User: The target is bacterial S-adenosylmethionine decarboxylase: MDDLAPEIYRQRLLLEGRYRADLDAAAVEAFLLELAQALGLTPYGRAVVHAPGGQGQEINQGFDAFLPLVDSGIAAYFWSGPRFFSIVVYSCAPFQPQAALDFCREALEADGPLAWKEF

The starting minibinder is: SAFELIRELFRLSEEIPDAELGEAMYDAIRELAARTDFPSEEDREQAFQQLLEFFRQIAEEENQ

Model: All structures and binding effects here are computed estimates, untested by experiment.

User: The first mutant is E14S/R35E/R44S. Binder E14 pairs with target R46 near target E29, R35 grazes target Q37, and R44 pairs with target E34. What happens?

Model: It is predicted to bind much worse than the start, our baseline. No reliable pose emerges, but removing two salt bridges is a plausible cause.

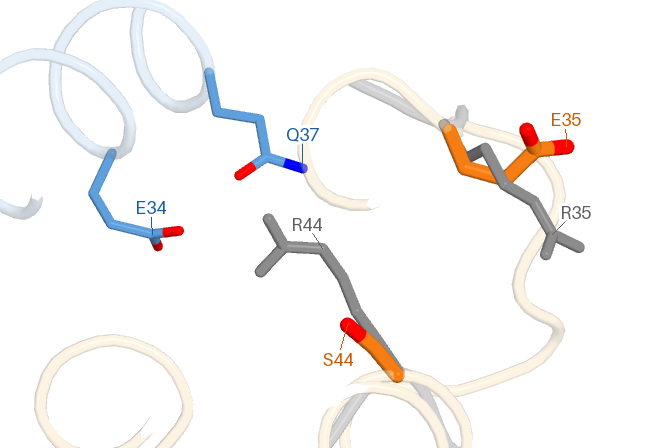
R44S and R35E near target E34 and Q37, with old side chains gray, new ones orange and target residues blue. Only one of the repeated predictions is pictured each time, with dashes for its possible hydrogen bonds; some don't hold up in repeat predictions, and the text doesn't count them.

User: And F3W/I6L/Y26W? F3 touches target A30 and F31, I6 touches target A30 and E34, and Y26 hydrogen-bonds to target E29 and the A47 backbone.

Model: Predicted binding is weaker. The placement is uncertain, though the bulkier tryptophans may fit poorly.

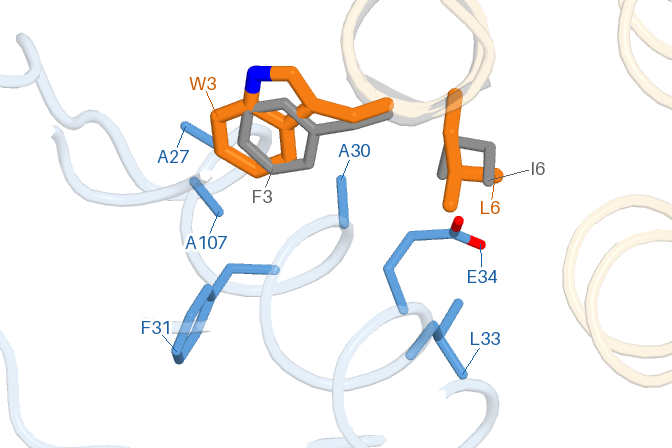
F3W and I6L near target A30, F31 and E34.

User: What about R7K/Y26D/A33L? Besides Y26, this changes R7, which bonds to target D24 and the D22 backbone, and A33, which rests against target L33.

Model: It is computed to be strongly unfavorable, with no dependable pose. Lysine may not reproduce arginine's bonds, and aspartate could repel target E29.

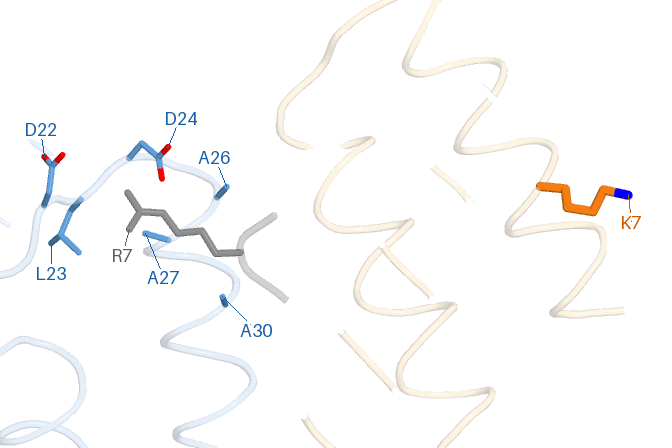
R7K, overlaid on the baseline pose, near target D22 and D24.

User: R7L/F10K replaces that arginine along with F10, which lies against target A26, E29, A30 and L33. How does it fare?

Model: Predicted binding is far weaker. The new contacts are unresolved, but leucine cannot form a salt bridge, and lysine probably suits the largely nonpolar patch poorly.

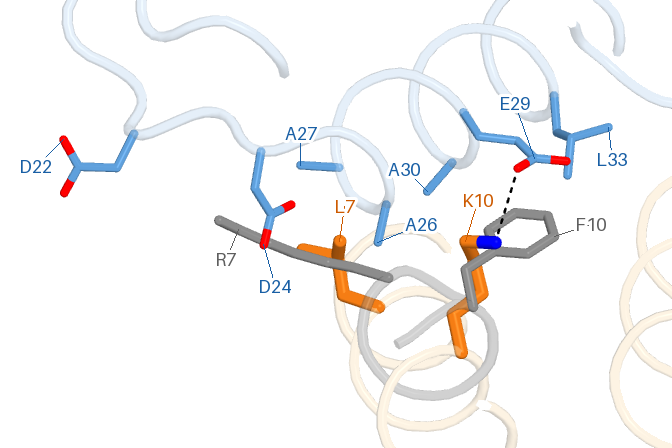
R7L and F10K near target D24, A26, A30 and L33.

User: What does I6R/Y26R/A33Y do? The old residues touch target A30, E29 and L33, respectively.

Model: It is predicted to weaken binding greatly. Without a trustworthy pose, crowding by the larger side chains is only a guess.

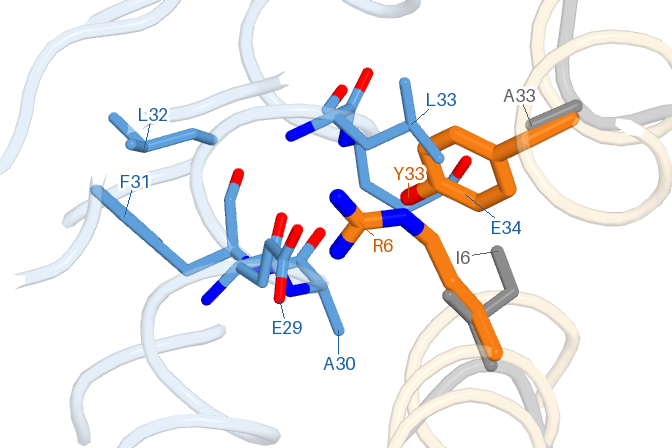
A33Y and I6R, overlaid on the baseline pose, near target A30, L33 and E34.

User: And R30Y/A34S? Binder R30 lies against target P43 and G45, while A34 brushes target Q37 and P43.

Model: This mutant is predicted to bind much better and becomes the baseline. Y30 contacts target E29, L33 and R46, hydrogen-bonds to E29, and takes over binder Y26's bond to the target A47 backbone. Binder D27 gains a salt bridge to target R46, and F3 reaches target A107. S34 only skims target P43, so the tyrosine, offering both a ring and a hydroxyl, probably contributes more.

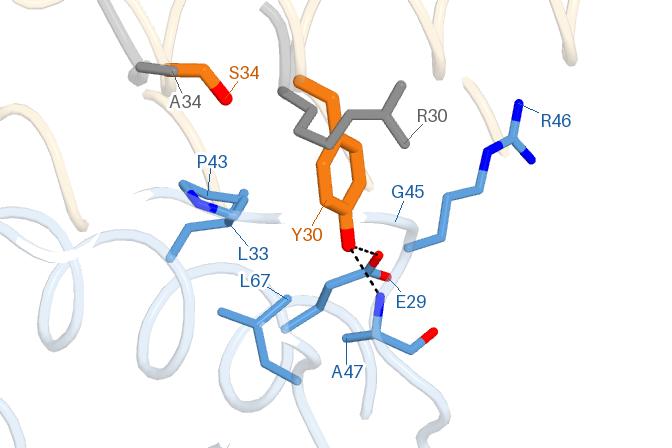
R30Y and A34S near target E29, L33, P43 and A47.

User: What about F3Y/Y30R? F3 touches target A30, F31, E34 and A107, and Y30 holds those new hydrogen bonds.

Model: Predicted binding is much weaker. Y3 keeps most of the packing, but R30 lies by target L33 and G45 without tyrosine's bonds, and binder D27 loses its salt bridge. This supports a role for Y30 without isolating it.

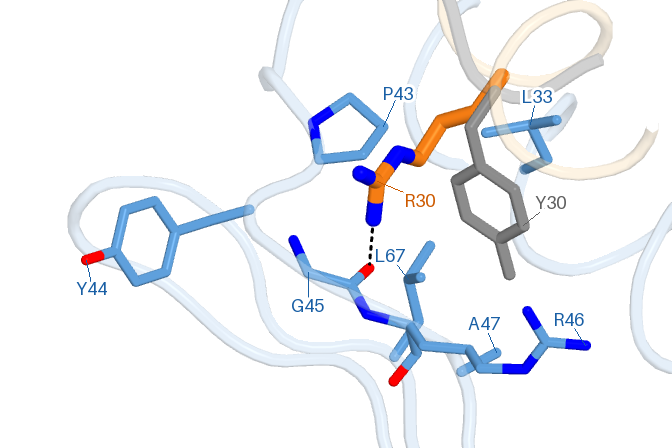
Y30R near target L33, G45 and R46.

User: How does I6L/Y30W compare? I6 touches target A30 and E34, and Y30 bonds to target E29 and A47.

Model: It is computed to be unfavorable. L6 adds contact with target L33, while W30 spreads along target P43 to R46 and bonds to the G45 backbone. That may not repay the loss of tyrosine's hydrogen bonds.

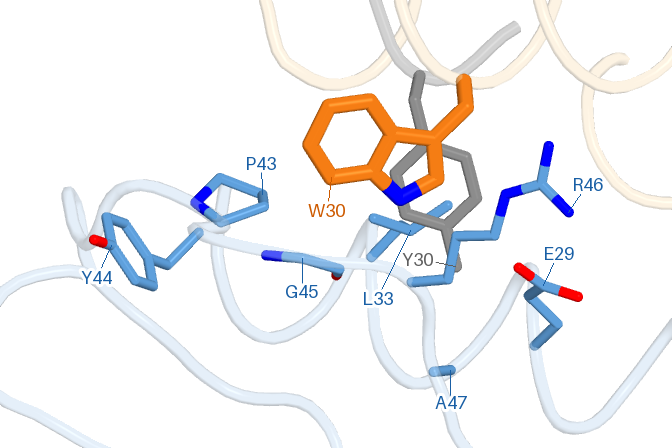
Y30W near target L33, P43, G45 and R46.

User: And F10N/Y26D/D27Q? F10 covers the patch around target A30, while Y26 and D27 both contact target R46.

Model: It is predicted to bind far worse. No clear pose emerges, and losing two rings and a salt bridge is a likely reason.

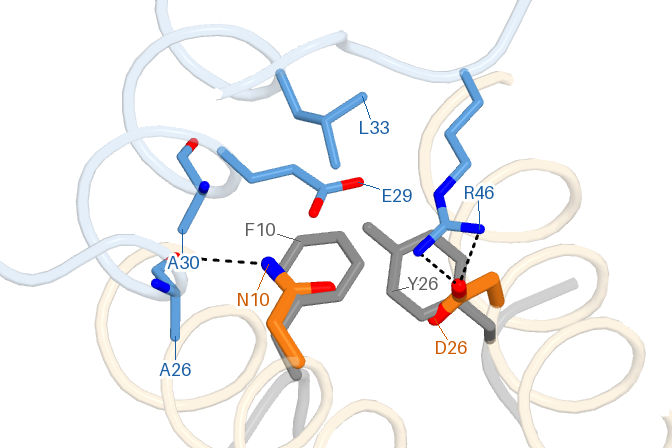
F10N and Y26D near target E29, A30 and R46.

User: F3V/E23Q/D27A changes the ring against target F31 and A107, plus both acids paired with target R46. What follows?

Model: The swaps are predicted to weaken binding. V3 trades target F31 and A107 for F103, Q23 hydrogen-bonds to target R46, and A27 makes no lasting contact. Lost charge pairing, the smaller side chain at position 3, or both could be responsible.

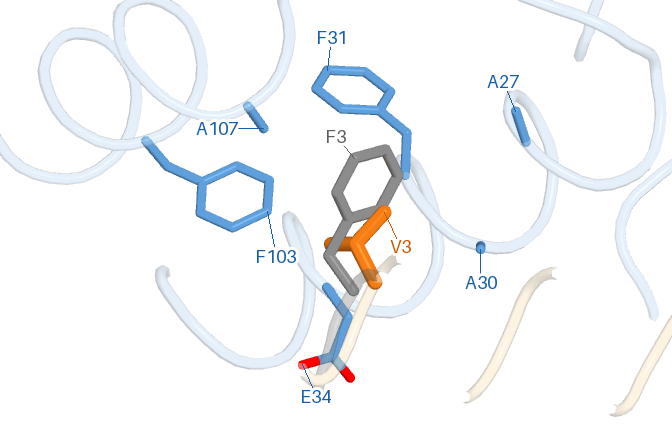
F3V near target F31, F103 and A107.

User: What about P17R/Y26T/E41P? P17 has no stable target contact, Y26 leans on target R46, and E41 sits near target E34.

Model: Predicted binding is stronger, and all three swaps join the baseline. T26 still touches target R46, while R17 and P41 make no consistent contact. Removing repulsion between binder E41 and target E34 may help, though no swap is tested alone.

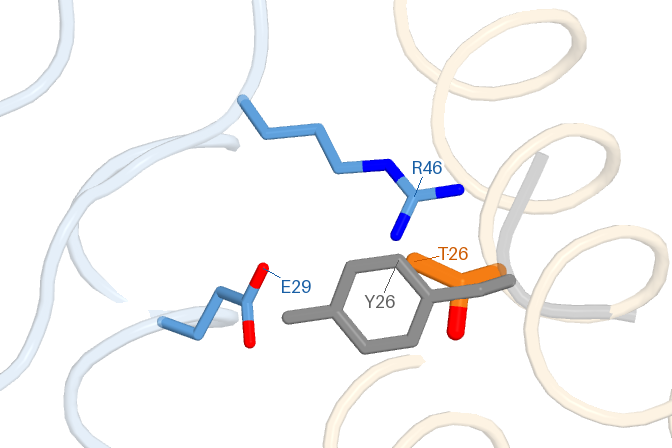
Y26T near target E29 and R46.

User: And R7F/R35L? R7 bonds to target D22 and D24, while R35 now lacks a regular partner on the target.

Model: This pair is computed to be highly unfavorable. F7 keeps the packing against target A26 and A27 but loses both polar bonds, and L35 stays unengaged. Packing alone seems insufficient at position 7.

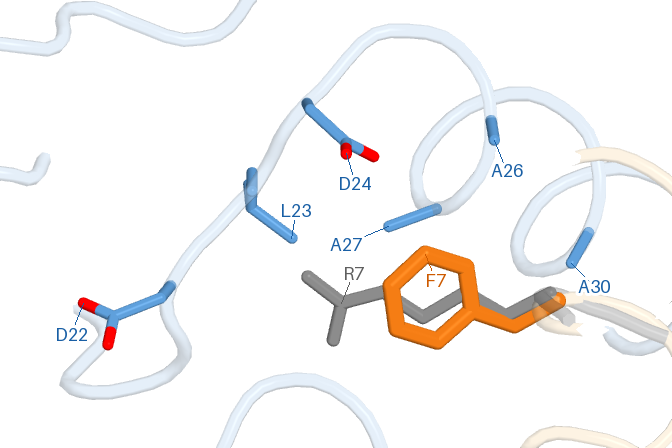
R7F near target D22, D24, A26 and A27.

User: How does F10W/E14F/R44H fare? F10 covers target A30 and L33, E14 sits near target E29, and R44 pairs with target E34.

Model: Predicted binding is far weaker, and the pose is unresolved. Two large neighboring rings may crowd the target helix, and mostly neutral histidine is a poor salt-bridge partner.

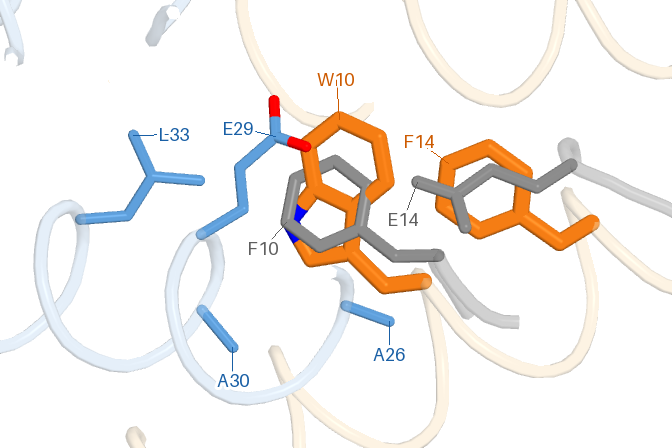
F10W and E14F near target A26, E29, A30 and L33.

User: What about F10M/D27E/I29M? F10 covers that same patch, D27 pairs with target R46, and I29 grazes target L33.

Model: It is predicted to bind much worse. E27 keeps the salt bridge and M29 meets target L33, but M10 loses target A30 and L33, and binder F3 and A33 also lose packing. A flexible chain apparently substitutes poorly for the flat ring.

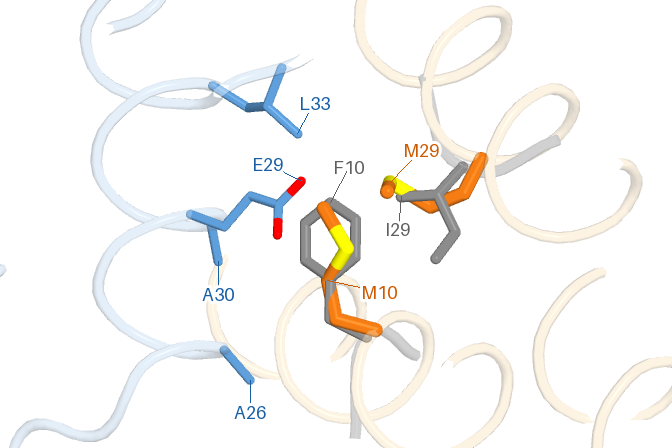
F10M and I29M near target A26, E29, A30 and L33.

User: And I6V/E23D/A24R? I6 touches target A30 and E34, E23 bonds to target R46, and A24 has no lasting contact.

Model: Predicted binding is essentially unchanged, so the baseline stays. V6 and D23 preserve the contacts and R24 adds none, suggesting that shorter side chains of the same kind suffice at 6 and 23.

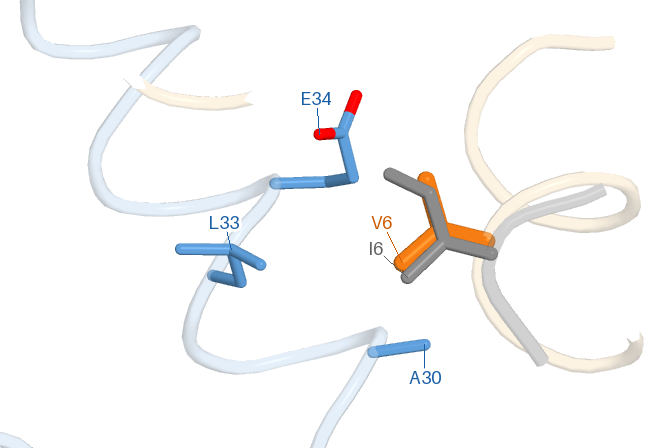
I6V near target A30, L33 and E34.

User: What does I6L/F10Y/E23R do? I6 and F10 both touch target A30, and E23 pairs with target R46.

Model: It is predicted to weaken binding sharply. L6 adds target L33, Y10 loses target A30, and R23 disengages, plausibly repelled by target R46. Binder R7 and R11 also lose their salt bridges to target D24, so the first helix may shift.

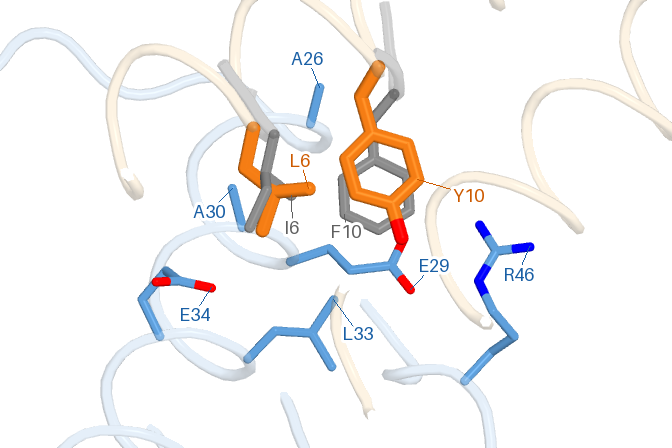
F10Y and I6L near target A30, L33 and E34.

User: And I6V/E23D alone, at the contacts with target A30, E34 and R46?

Model: It is predicted to bind about as well as the baseline and is not adopted. Both residues keep their contacts, and omitting A24R makes little apparent difference. Binder R11 loses its salt bridge to target D24, which suggests that bond is dispensable.

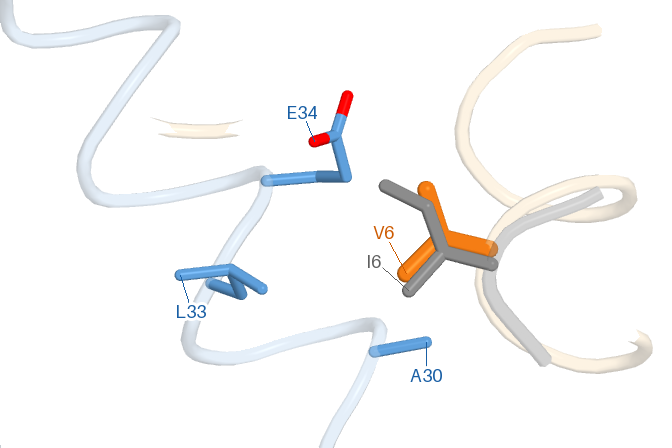
I6V beside target A30, L33 and E34.

User: Which design comes out best, and what does this target want?

Model: The best carries P17R/Y26T/R30Y/A34S/E41P and is predicted to bind much better than the start: SAFELIRELFRLSEEIRDAELGEAMTDAIYELASRTDFPSPEDREQAFQQLLEFFRQIAEEENQ

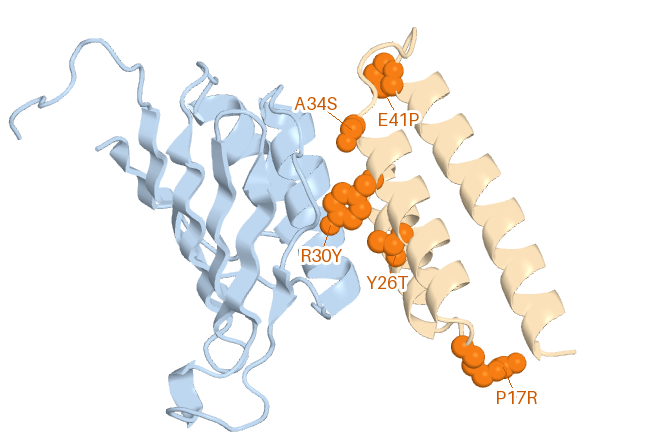
The final complex, with the target pale blue, the binder pale orange and changed side chains as orange spheres.

The predictions favor nonpolar packing on the target helix around A30 and L33, using phenylalanine at binder positions 3 and 10, isoleucine or valine at 6, and alanine at 33. They favor tyrosine at binder position 30, where it packs while bonding to target E29 and the A47 backbone. With that tyrosine present, threonine is accommodated at 26.

Around this core, they favor complementary charges: binder R7 for target D24, binder R44 for target E34, and acids at binder 23 and 27 for target R46. They argue against replacing binder R7, F10 or Y30, putting a positive charge at 23, and perhaps keeping an acid at 41. Every mutant combines swaps, so these preferences for single positions remain inferences.